The binder covers a mostly helical surface of a phosphotransferase from Glycomyces, where aromatic and aliphatic side chains lie among charged ones. All structures and outcomes here are computed, each effect coming from a comparison of predicted interfaces rather than an experiment.

Target: MHDATRGSDLAGRYDVVCHHDPGPNNVVFQNGLPAAFIDFAEAAPGSRLEDVAYLAWTWSISSKESLPLPRQAEQVRIVADAYGLEPSERHALVDCILERQERNVRFWADFQARPETAPATTSQIADRIEWSRREHAYLFTHRDIFDLVLT

Starting minibinder, our initial working design: MSKIKFDPNSSELSPEEGEELEEQYPEAVEIFLQGLAEGRPPSKSQLREQFPDYNQDELFRIMVFIIKKHRELKEAQ

Structure prediction before any mutation:
Amino acid sequence: MHDATRGSDLAGRYDVVCHHDPGPNNVVFQNGLPAAFIDFAEAAPGSRLEDVAYLAWTWSISSKESLPLPRQAEQVRIVADAYGLEPSERHALVDCILERQERNVRFWADFQARPETAPATTSQIADRIEWSRREHAYLFTHRDIFDLVLT
Amino acid sequence: MSKIKFDPNSSELSPEEGEELEEQYPEAVEIFLQGLAEGRPPSKSQLREQFPDYNQDELFRIMVFIIKKHRELKEAQ
């Protein structure tokens, strides 16, 4: 397949990837440091419980949602089943999600004090903080339903 | 071939449904597999933006299928 040369340069990968961005690159890519920093925070000793927490949070749990709460809980259980989580991992999953949501708030809030180093605009940072706090409150409020399907 | 319709009340896929999704949506499958191998699975919003024609049940089912397939491959050897 031929590149329709744009940005052609050695950094053309970044131009194409940003325009074409299929996932992790779309989240945090900025010359390395912010992306690497986020990777360290999120990938710290990658237990599969962290993977399930991320997927459950970003795929199934939503306060702004078209999916009814019982169906959200069922989807979280299905993800846990697909990963083969052990009972102790399932018991810890909601706490892990809540803790990760708190980490996300703190991570982005640190950039509000240093906006020139941030990998996102001030408006984007505020949106990410607000979203993380809203979803944390939602999960905290409804955690019994999620804990129940994970037993 | 067959017009297999996905059961909207199920979030899981049979092996046959999984193969059909791989044939219909090879880019989404590749993105999931790549993300899992890197320890950074894609978020729902990332895939919804890239594949706006998928409904949410299809995206979730693809994710579950790929998680299971990835796990089976790692455990088989």

The patch runs across the target's L55, W59, I78, V79, A82 and Y83. Swaps always refer to the binder, and both chains have an R71.

The first mutant is F32L, in helix 2, where the phenylalanine rests against the target's W59. It is predicted to bind more tightly than the start. Leucine keeps that contact while the binder resettles, bringing its I67 against the target's L55. Perhaps the smaller side chain allows a better seating. F32L is carried forward.

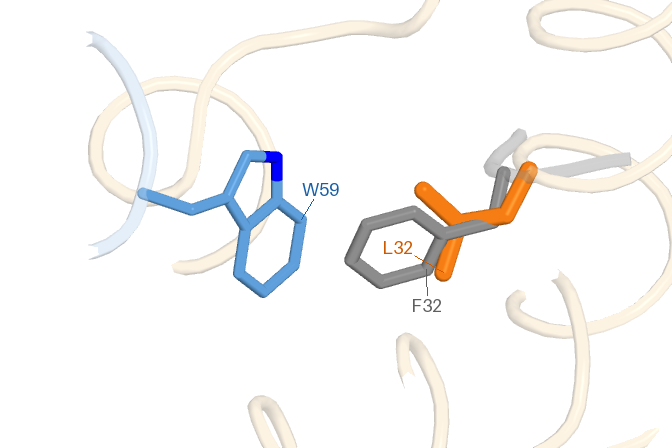
F32L beside the target's W59, with the old side chain gray, the new one orange and target residues blue. In every panel, a dashed line is a polar contact in that particular model; the discussion ignores those that don't recur across predictions.

E49F replaces a helix 3 glutamate that touches the target's H20. The modelled hold is neither tighter nor looser. The ring finds the target's V17 and F29, apparently trading one contact for others of similar worth.

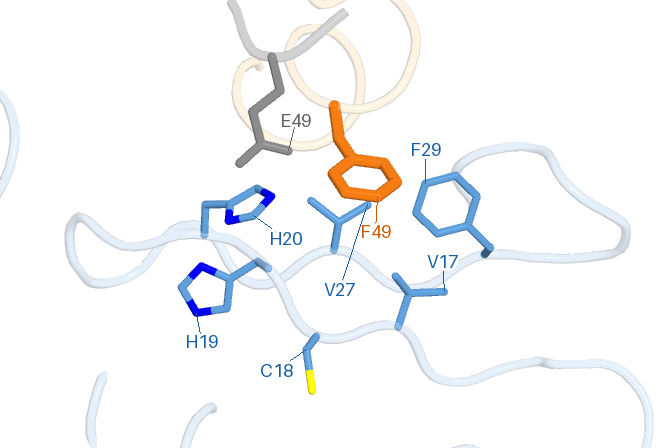
E49F with the target's V17, H20 and F29.

E49D shortens that same glutamate and keeps its charge. No effect on binding is predicted. Aspartate makes no lasting contact with the target, so the contact with H20 seems dispensable, and E49 stays.

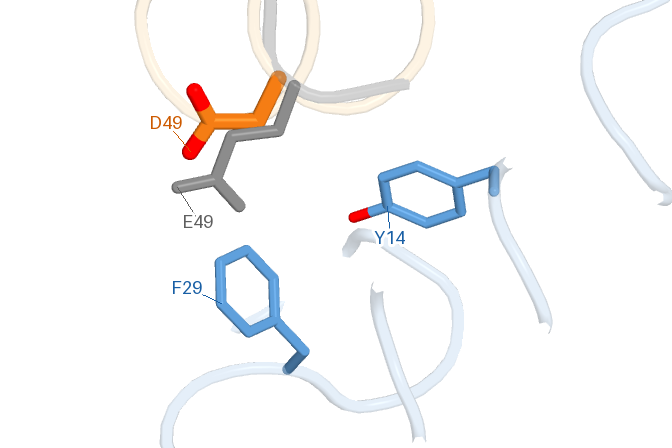
E49D near the target's Y14 and F29, with the old binder overlaid on the new pose.

Q46H alters a helix 3 glutamine that only grazes the target's N25 and V27. This mutant is likely to bind about as well as the working design. Histidine finds no stable partner, as fits a peripheral position.

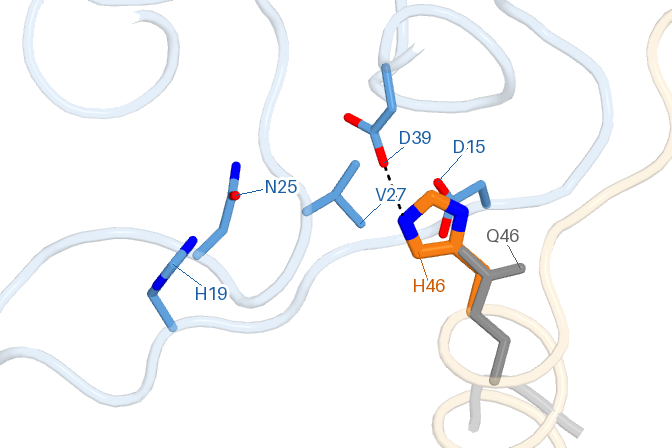
Q46H near the target's H19, N25 and V27.

K44L removes a helix 3 lysine that lies against the target's W59, hydrogen-bonds to its backbone and forms a salt bridge with the target's E65. The swap leaves predicted binding unaltered. Leucine gives up those polar links but keeps the W59 contact and a main-chain hydrogen bond to the target's T58, which may be what counts here.

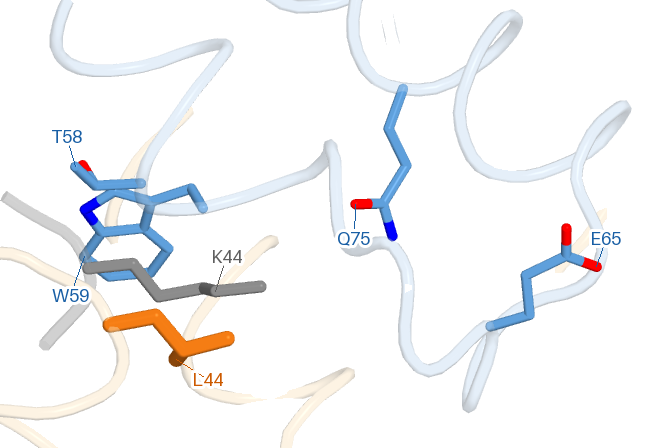
K44L with the target's T58, W59 and E65.

R71K changes the helix 4 arginine that leans on the target's Y83 and hydrogen-bonds to the backbone of A82, near the target's like-charged R48. The model suggests this greatly hinders recognition. Lysine only brushes A82 and Y83, and the binder moves. Charge alone seems insufficient without arginine's flat, hydrogen-bonding guanidinium group.

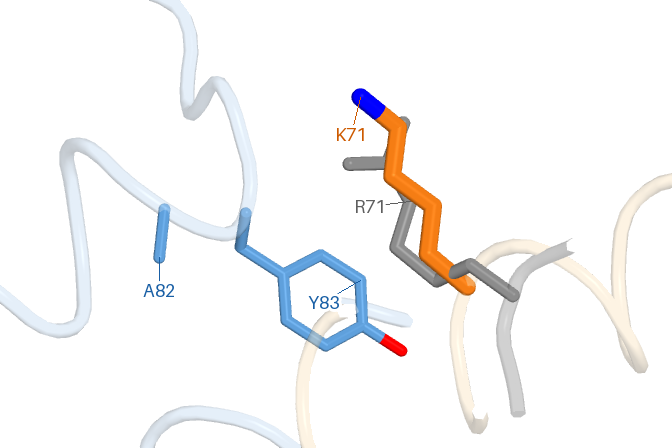
R71K beside the target's A82 and Y83, with the old binder overlaid on the new pose.

S11T adds a methyl group to a loop serine that hydrogen-bonds to the target's D81. The mutant is likely tighter than the working design. Threonine sits against the target's I78 instead, and the binder's P41 and L59 reach the target's D51 and W59, respectively. The extra nonpolar contact may help, although the binder also readjusts and loses some links, including its R71 bond to A82. S11T joins the working design.

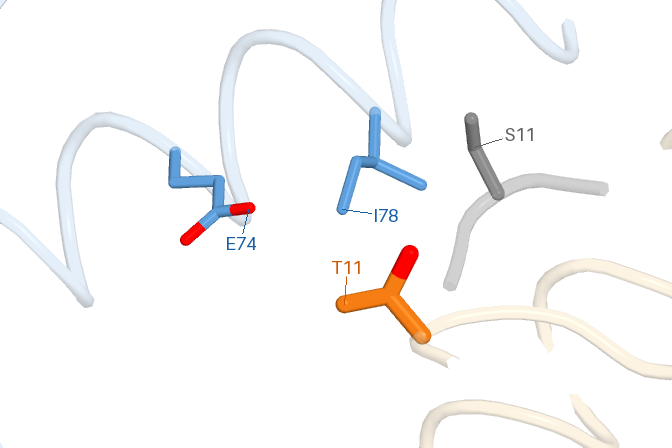
S11T with the target's E74 and I78, the old binder overlaid on the new pose.

F60G strips helix 4 of a ring that touches the target's W59, Q75, I78 and V79. The computed hold is far looser. Glycine keeps no dependable contact, and the binder adopts another pose. The ring probably anchors the interface, and glycine may also destabilize the helix.

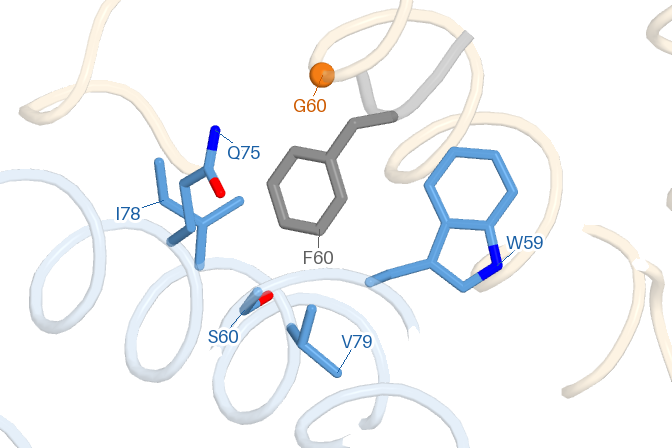
F60G among the target's W59, Q75, I78 and V79.

L47V shortens a helix 3 leucine that meets the target's W59. The prediction is favorable. Valine still reaches W59, and as the binder shifts, its P42 takes over from its M63 against the target's L55. A smaller side chain may let the neighboring loop settle closer. L47V is kept alongside F32L and S11T.

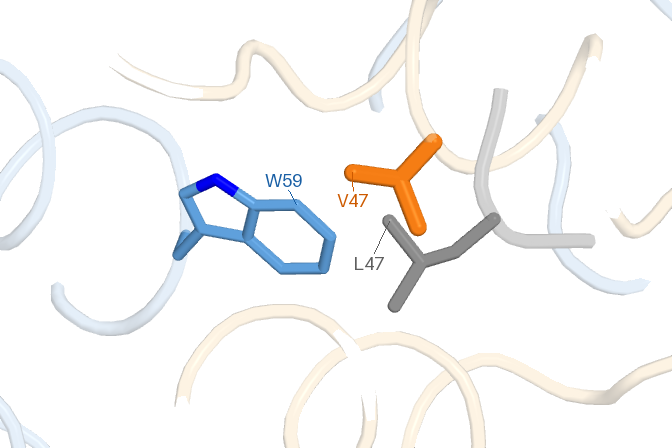
L47V beside the target's W59.

M63W enlarges a helix 4 methionine that also touches the target's W59. This mutant is expected to bind far less avidly than the working design. The indole spreads over the target's L55, W59, V79 and Y83, but the binder's P41 loses the target's D51 and Y54, and P42 loses L55. The bulk plausibly levers this loop away, so more contact at one position need not mean a better fit.

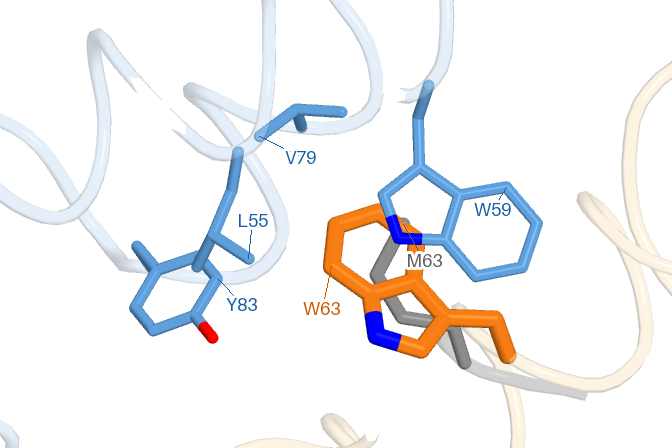
M63W among the target's L55, W59, V79 and Y83.

R71L returns to the binder's arginine, which now hydrogen-bonds to the backbone of the target's D81 while lying against Y83. The swap severely impairs predicted binding. Leucine still meets Y83 but cannot make that bond, and the binder docks differently. Taken with the lysine mutant, this suggests that neither a nonpolar side chain nor a positive charge replaces arginine.

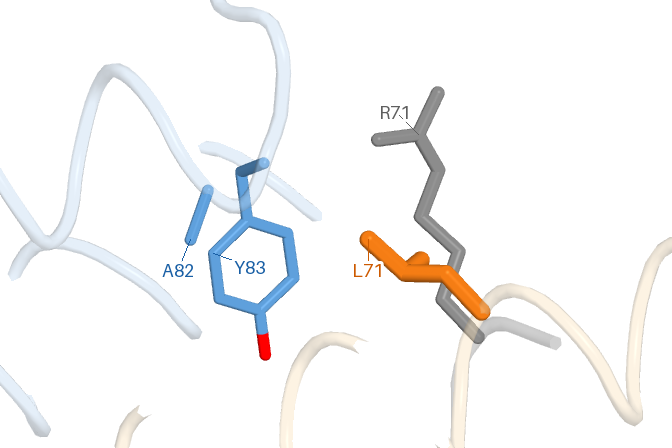
R71L near the target's A82 and Y83, with the old binder overlaid on the new pose.

L36M changes a helix 2 leucine that just skims the target's Y83. The model suggests recognition is unaffected. Methionine engages Y83 more fully, but the binder's P41 and P42 slip off the target's Y54 and L55, perhaps cancelling the gain. Leucine stays.

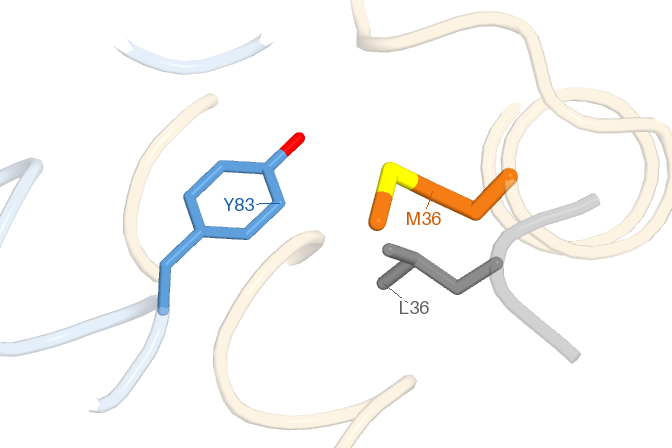
L36M beside the target's Y83.

L59M swaps a helix 4 leucine that sits against the target's W59. Predicted binding is on par with the working design. Methionine makes the same contact, suggesting that either flexible hydrophobe serves.

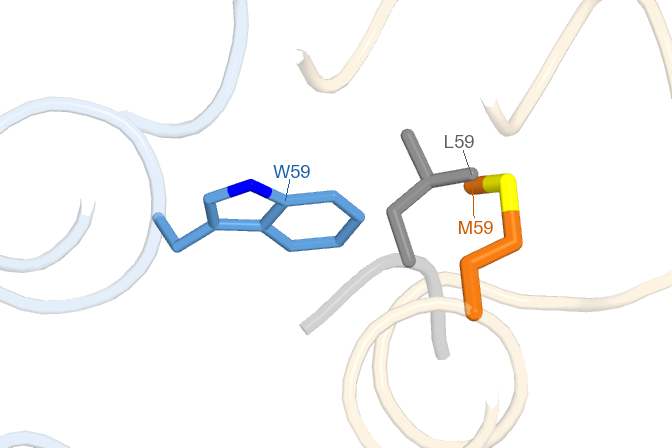
L59M beside the target's W59.

K68Y replaces a helix 4 lysine touching the target's A82. The modelled grip neither tightens nor loosens. Tyrosine touches A82 too, so this contact seems to need neither the charge nor a ring.

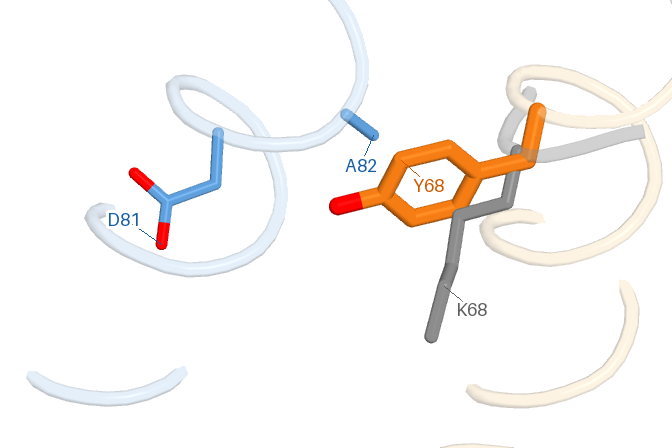
K68Y with the target's D81 and A82.

M63F puts a phenyl ring in place of the methionine against the target's W59. It is likely to bind about as well as the working design. The ring adds the target's L55, while the binder's P41 and P42 lose Y54 and L55. Unlike with tryptophan, P41 stays on the target's D51, so the smaller ring may be tolerable because it disturbs the loop less.

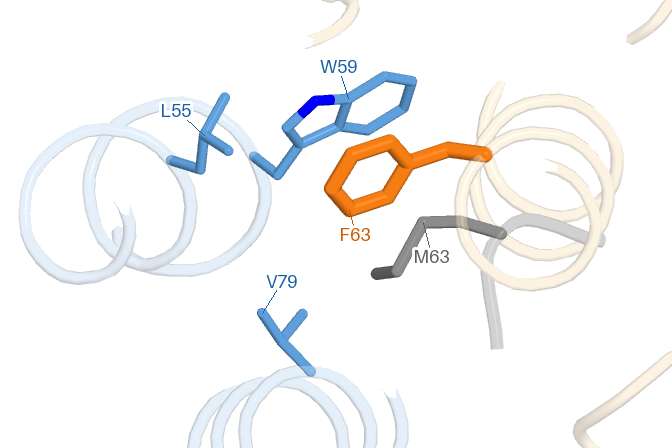
M63F among the target's L55, W59 and V79.

S45H alters a helix 3 serine with no lasting target contact. Predicted binding is essentially unchanged. Histidine finds no partner either, which probably explains the indifference.

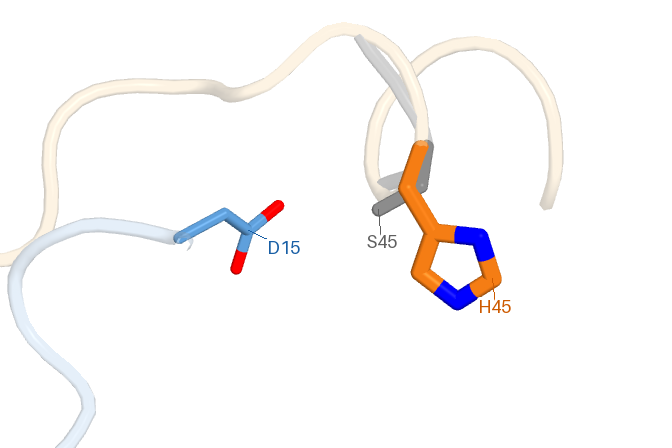
S45H near the target's D15, with the old binder overlaid on the new pose.

The best design overall is S11T/F32L/L47V, which is predicted to bind far better than the start, with a confidently modelled interface.

Final design: MSKIKFDPNSTELSPEEGEELEEQYPEAVEILLQGLAEGRPPSKSQVREQFPDYNQDELFRIMVFIIKKHRELKEAQ

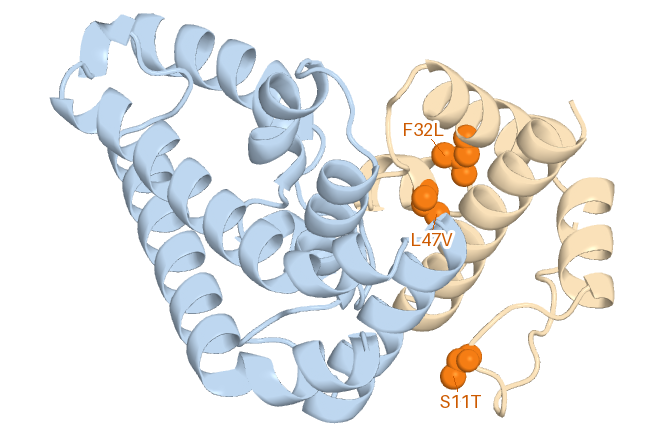
The final complex, with the target pale blue, the binder pale orange and the swapped side chains as orange spheres.

The predictions favor a binder that surrounds the target's W59 with nonpolar surface, supplied by K44, V47, L59, F60 and M63. Position 60 appears to need a large hydrophobe, with phenylalanine bridging to the target's I78 and V79. The binder's V64 and I67 extend this surface to the target's I78, A82 and Y83. At that end, binder position 71 favors arginine, which can both lie against Y83 and hydrogen-bond to the nearby backbone. The binder's P41 and P42 cover the target's L55, with main-chain hydrogen bonds from P42 and K44 to the target's W59 and T58.

The predicted gains come from modest changes in size: leucine at 32, valine at 47 and threonine at 11. These may work through the binder's overall seating, since neither L32 nor T11 keeps a steady target contact in the final model. The swaps tried at 36, 44, 45, 46, 49, 59 and 68 make little predicted difference. The models argue against emptying position 60, replacing the binder's R71 with lysine or leucine, and crowding position 63 with tryptophan where methionine or phenylalanine fits.